# Binding the loops of a Nudix hydrolase

An arginine on a loop of the target sits between two aspartates and a methionine of the starting antibody Fv. The target is a Nudix hydrolase domain-containing protein from Actinomycetes. Every structure and outcome here is computed, and none is measured.

Target sequence: MASGVLFTDGGDRVLLVEPSYKPQWEIPGGSVDENESPWATASRELAEELGMTRQPGRLLVVDHVLPQEPWTEAVVFVFDGGVLSQSEVDKLEFVDGEILSAGFYDIGQARKLLRDRLAGRVEAALSALQSGTTVLCEQGRPVG

Starting design: VH: QITLKESGPTLVKPTQTLTLTCTVSGFSLTEYYVHWIRQPPGKALEWLGVIILGGQTIYNAAFMSRLTITKDNSKNQVVLTMNNMDPVDTATYYCARYSHSMMALDYWGQGTLVTVSS VL: DIQMTQSPSSLSASVGDRVTITCKASQDIEFDLAWYQQKPGKAPKLLIYDATKRETGVPDRFSGSGYGTDFTFTISSLQPEDIATYFCQQLKGRPLTFGQGTKLEIK

Predicted starting complex, target first:
Amino acid sequence: MASGVLFTDGGDRVLLVEPSYKPQWEIPGGSVDENESPWATASRELAEELGMTRQPGRLLVVDHVLPQEPWTEAVVFVFDGGVLSQSEVDKLEFVDGEILSAGFYDIGQARKLLRDRLAGRVEAALSALQSGTTVLCEQGRPVG
Amino acid sequence: QITLKESGPTLVKPTQTLTLTCTVSGFSLTEYYVHWIRQPPGKALEWLGVIILGGQTIYNAAFMSRLTITKDNSKNQVVLTMNNMDPVDTATYYCARYSHSMMALDYWGQGTLVTVSS
Amino acid sequence: DIQMTQSPSSLSASVGDRVTITCKASQDIEFDLAWYQQKPGKAPKLLIYDATKRETGVPDRFSGSGYGTDFTFTISSLQPEDIATYFCQQLKGRPLTFGQGTKLEIK
Repeated sequence: MASGVLFTDGGDRVLLVEPSYKPQWEIPGGSVDENESPWATASRELAEELGMTRQPGRLLVVDHVLPQEPWTEAVVFVFDGGVLSQSEVDKLEFVDGEILSAGFYDIGQARKLLRDRLAGRVEAALSALQSGTTVLCEQGRPVG
Repeated sequence: QITLKESGPTLVKPTQTLTLTCTVSGFSLTEYYVHWIRQPPGKALEWLGVIILGGQTIYNAAFMSRLTITKDNSKNQVVLTMNNMDPVDTATYYCARYSHSMMALDYWGQGTLVTVSS
Repeated sequence: DIQMTQSPSSLSASVGDRVTITCKASQDIEFDLAWYQQKPGKAPKLLIYDATKRETGVPDRFSGSGYGTDFTFTISSLQPEDIATYFCQQLKGRPLTFGQGTKLEIK
């Protein structure tokens, strides 16, 4: 299981982070530790990656990543992080050294920076935020 | 048409500094990372480093003390500088474009062979 | 660093044969693997990305499979123009690393 947090600029732009250890961009978040809930993971990852003591809000997306033998399927949760201004982003402290940069991007830009599954998940999360719903996805595509 | 082309000297003496220029066309350096990779004769490809959209660089630790990558977005150029060249650095040097959506190096330059010899 | 171990190092097969090449990663890389073809004196050409997806213009006889640590590249019916070295690359983590390559020849 993994948890992510969707931040916006108050409009339709989303916060993306550029990791030091891999080429793929992400939203803030990480893997769920043993004996930890997805919501607690989101809080912990915000503190670890961004130096932020904010609690996440409501659940926006549950994304089922299809099973691949011999391993089991994965589930990714995306929570509402709320709004950050650009000045707040500029002041973020990248505590664990795993983040090179963070910034706001519209969905078109995000699709060029994210792998397809993650871009779809982020778009679904933004839609869920704007409509006040929670969206079930498979491989980053809304279902049901 | 997407292209990348490496240019620079083909012969360098030991201890000298190598400077190679990758000139790109058909895409923007504000939208795609460009990587430098080399292939010593008869050996596996070695990743040297990457310059990211904002101009920061990430280097392979094996080379980082000697390596500088810069870019000029308006000139469509990415420049590799490698100090203190040694005969073991003889290789074909490539620049390549990284596609985030594919997670692959989708376009490569033709490569330039750099020989380090007295 | 993530090591990529590729086998076999060389392979000789006849036109029409099914050819299989494998890569093993030293740690879990999920689907973050690409396969390249490199003809003598030429730059590598991307064939397969995301472990299983064929790049535009790549013939249907080329395919990739696998997840995690074990990956397979297959040419379903070998053609004369497929003489090349083939290699994998992991893109899960930096530094990016490559398999040693498989030199493919026609009998």

HC and LC mark the binder's heavy and light chains, and residues without a prefix belong to the target. Numbering is sequential along each chain.

## The central loop contacts

LC R94, in CDR-L3, hydrogen-bonds to the target backbone from P19 to K22 and rests against Y21, K22 and P23. Is LC R94L a predicted upgrade or downgrade?

A downgrade. The variant cannot be placed reliably on the target. Leucine probably gives up arginine's side-chain hydrogen bonds without covering enough surface to compensate.

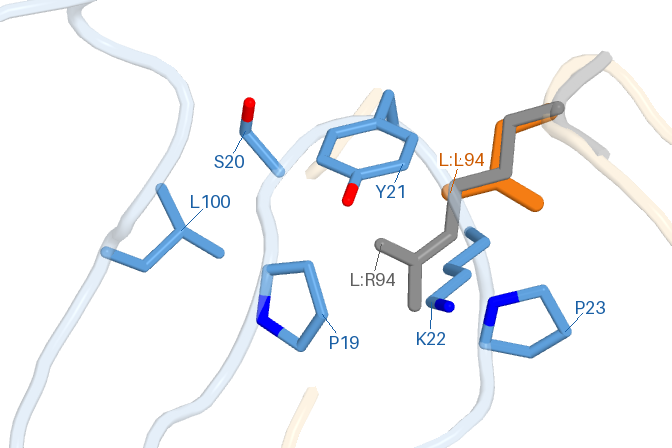
LC R94L beside target P19–P23, with the old side chain gray, the new one orange and target residues blue. Each close-up shows one of several predicted models, with close polar atoms joined by dashes; the text goes by what most predictions agree on, which may be fewer bonds.

HC S101, in CDR-H3, grazes R111, L114, R115 and D116. What happens to predicted binding with HC S101N?

It decreases. No dependable model of the complex emerges, though asparagine may be too bulky here.

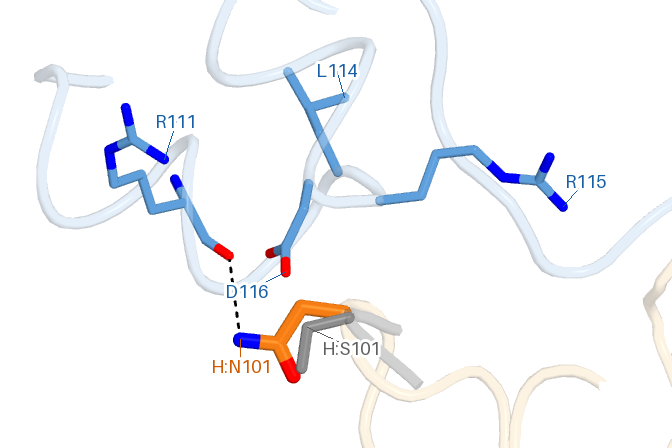
HC S101N with target R111 and L114–D116.

LC D32, in CDR-L1, forms a salt bridge with R115. Does LC D32L gain or lose predicted affinity, and why?

It loses predicted affinity. Its placement is uncertain, but leucine cannot pair with a charge and probably leaves R115 short of a partner.

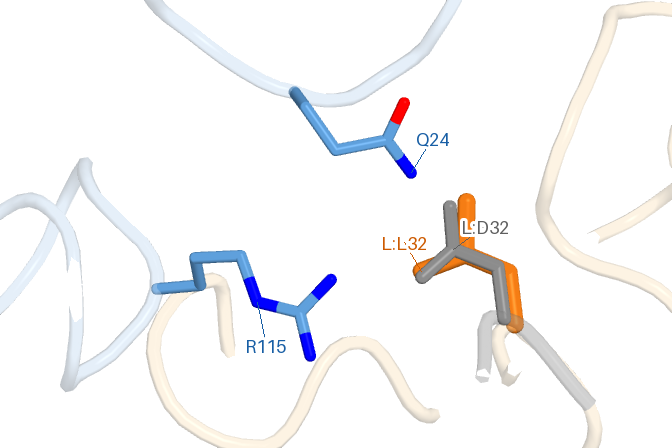
LC D32L with target Q24 and R115.

The starting design still leads, with LC R94 lying along P19–P23. True or false: LC R94W is predicted to bind less tightly?

False; it is predicted to bind more tightly and becomes the best design so far. Tryptophan keeps the backbone-to-backbone bond with Y21 and the packing against Y21–P23. Elsewhere, HC Y98 gains a hydrogen bond to Q24, HC H100 gains bonds to P23 and Q24, and LC L96 leaves P23. The broad ring likely covers this loop well enough to outweigh arginine's lost hydrogen bonds.

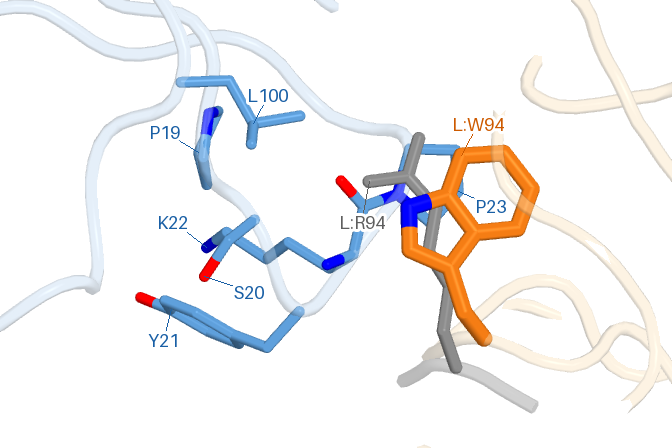
LC R94W with target P19–P23.

With LC W94 now covering Y21–P23, is LC W94D a computed upgrade or downgrade?

A large downgrade, with no trustworthy placement. A short, charged side chain presumably cannot replace the ring's packing surface.

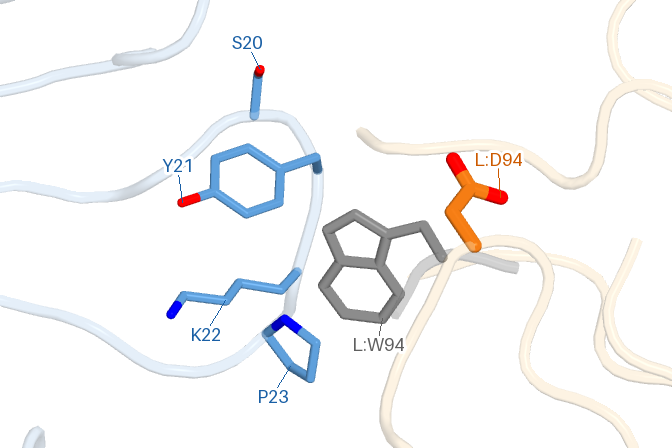
LC W94D laid onto the earlier design's pose, with target S20–P23.

## Polar partners on both chains

LC D50, in CDR-L2, also forms a salt bridge with R115. If LC D50Y is introduced, what happens to modelled binding?

It decreases. Tyrosine only brushes R115 and R117, while HC Q56 gains contact with L100. The lost charge pair is the likely cost.

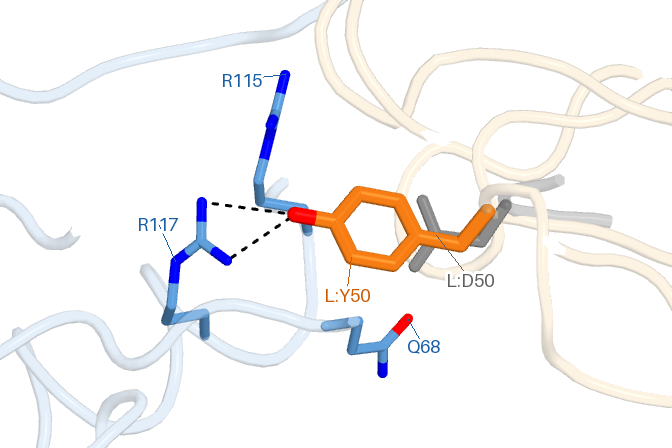
LC D50Y with target Q68, R115 and R117.

HC Y33, in CDR-H1, hydrogen-bonds to E18 and W25, while LC D50 pairs with R115. Does HC Y33G/LC D50N gain or lose computed affinity?

Computed affinity falls. Neither new residue holds a steady target contact, although HC Q56 again meets L100. Either loss could matter, and this round cannot separate them.

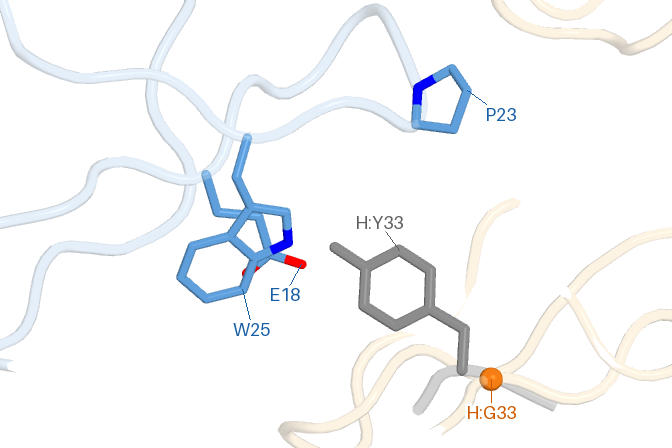
HC Y33G with target E18, P23 and W25.

HC H100, in CDR-H3, hydrogen-bonds to the P23 backbone, bonds to Q24 through its own backbone, and lies against W25 and L113. True or false: HC H100I is expected to bind less tightly than the best design so far?

True, and by a wide margin. Isoleucine retains only the L113 contact, and a new backbone hydrogen bond from LC L91 to Q24 appears. This position seems to suit a ring that can both pack and hydrogen-bond.

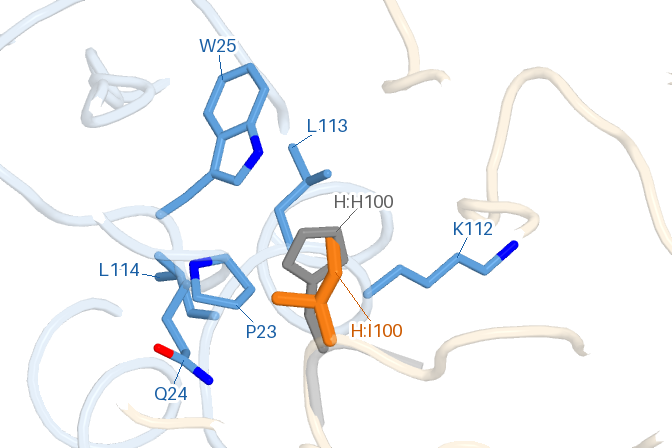
HC H100I with target P23–W25 and K112–L114.

## Around Y21 and K112

LC G93, in CDR-L3, makes only faint contact with Y21–P23. Is LC G93L an upgrade or a downgrade in predicted binding?

An upgrade, and the mutation is carried forward. Leucine settles against Y21, probably adding hydrophobic contact where glycine has no side chain to offer.

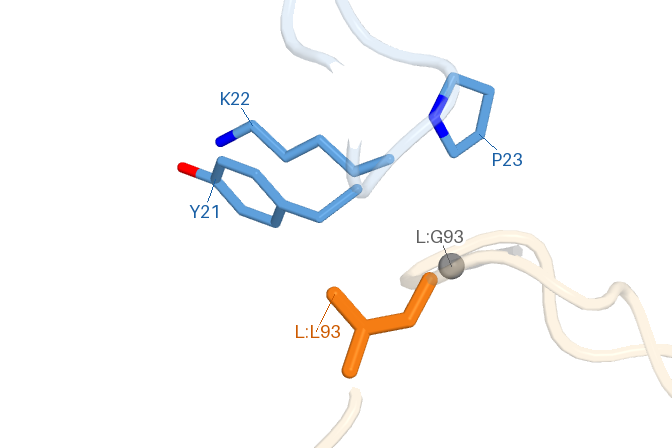
LC G93L with target Y21–P23.

Next door, LC W94 keeps its Y21–P23 contacts and now also hydrogen-bonds to the K22 backbone. What does LC W94S do to predicted binding?

It drops sharply, and the complex cannot be modelled with confidence. Serine is neutral yet suffers as aspartate does, which suggests that lost surface matters more than charge.

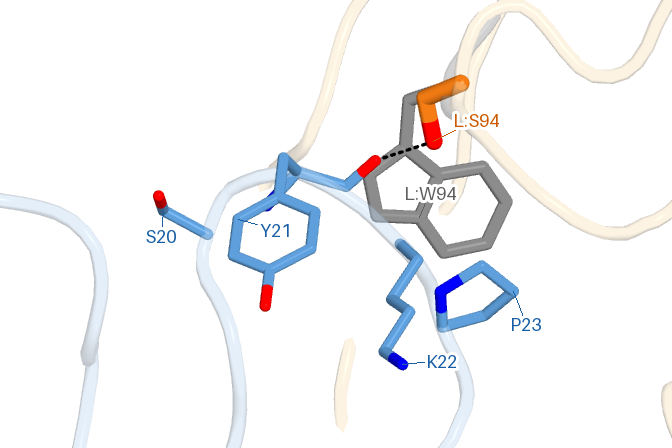
LC W94S with target S20–P23.

HC Y32, in CDR-H1, just reaches K112. Does HC Y32D gain or lose modelled affinity?

It loses modelled affinity. Despite the nearby lysine, aspartate finds no lasting target contact. The contacts do not explain this loss well, but tyrosine may help support its own loop.

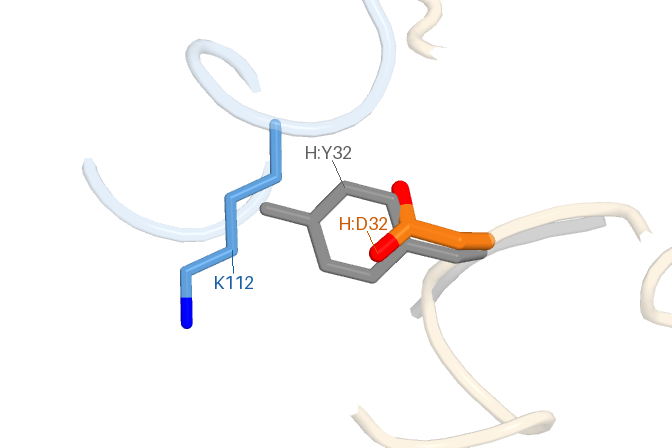
HC Y32D with target K112.

LC T52, in CDR-L2, skims Q68, and LC L93 rests on Y21. True or false: LC T52Y/L93W is predicted to bind less tightly?

False; predicted binding is roughly equal, and neither mutation is kept. LC W93 lies against Y21 and K22, LC Y52 makes no stable contact, and a salt bridge between LC D50 and R117 is lost. Gains and losses may cancel, or both may be small.

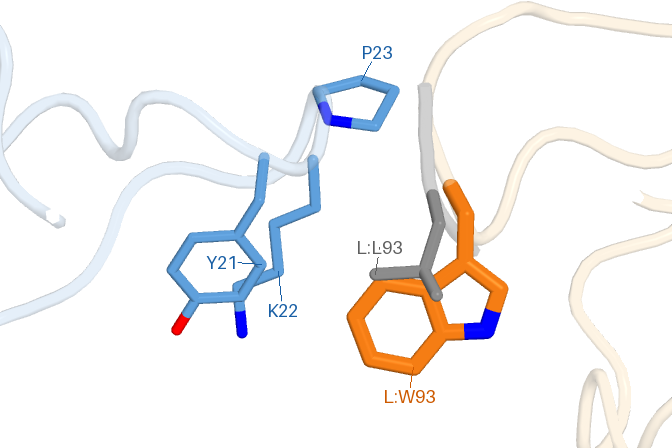
LC L93W with target Y21–P23.

## The basic patch

HC I52, in CDR-H2, sits against E18, and LC F31, in CDR-L1, against Q68. Is HC I52L/LC F31D a predicted upgrade or downgrade?

An upgrade, and both mutations are kept. LC D31 forms salt bridges with R115 and R117, while HC L52 only grazes E18 and L100. HC H100 gains a backbone-to-backbone bond with R115, and LC D50 loses its bridge to R117. Charge pairing is a plausible reason, but neither mutation is tested alone, so the credit belongs to the pair.

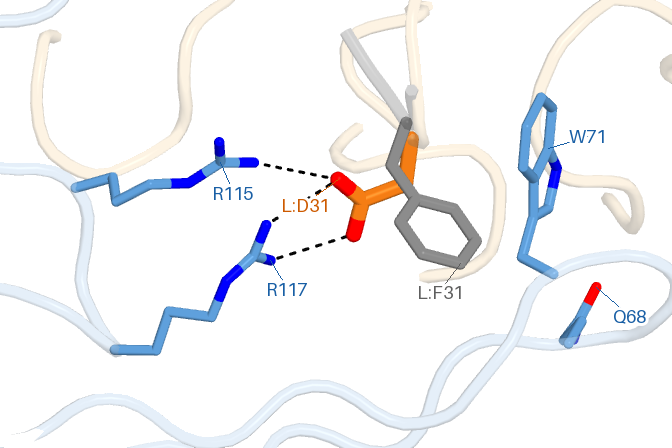
LC F31D with target Q68, W71, R115 and R117.

HC E31, in CDR-H1, forms a salt bridge with K112. What happens to computed binding with HC E31D?

It stays about the same, so glutamate remains. Aspartate makes the same bridge, suggesting that either length reaches the flexible lysine.

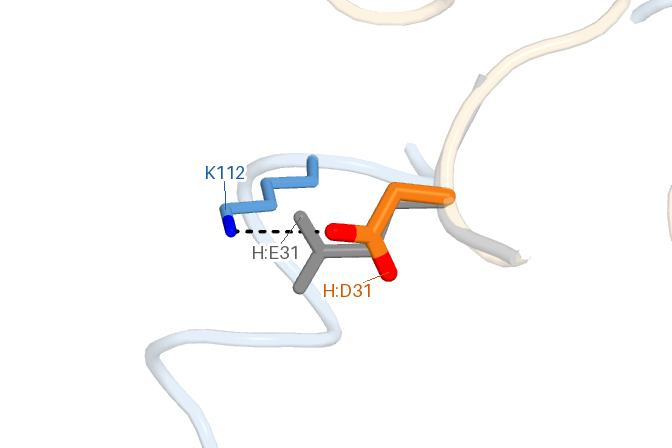
HC E31D with target K112.

## The whole interface

The overall best design carries HC I52L and LC F31D/G93L/R94W. It is predicted to bind far better than the start, and its interface is modelled with confidence.

Final design: VH: QITLKESGPTLVKPTQTLTLTCTVSGFSLTEYYVHWIRQPPGKALEWLGVILLGGQTIYNAAFMSRLTITKDNSKNQVVLTMNNMDPVDTATYYCARYSHSMMALDYWGQGTLVTVSS VL: DIQMTQSPSSLSASVGDRVTITCKASQDIEDDLAWYQQKPGKAPKLLIYDATKRETGVPDRFSGSGYGTDFTFTISSLQPEDIATYFCQQLKLWPLTFGQGTKLEIK

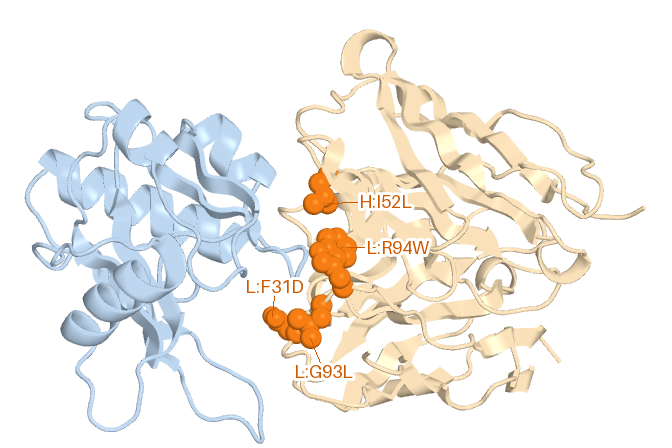
The final complex, with the target pale blue, the binder pale orange and side chains that differ from the start as orange spheres.

The predictions favor acidic side chains around R115 and R117. Aspartates at LC 31, 32 and 50 supply them, though the first is tested only alongside HC I52L. Either acid serves at HC 31, opposite K112.

Over Y21–P23, they favor a broad aromatic ring at LC 94 and a hydrophobic neighbor at LC 93. Near W25, they favor rings that hydrogen-bond: histidine at HC 100 and, less certainly, tyrosine at HC 33.

They argue against smaller side chains at LC 94, uncharged ones at LC 32 or 50, and a purely hydrophobic one at HC 100. They also prefer serine to the larger asparagine at HC 101, and tyrosine to aspartate at HC 32.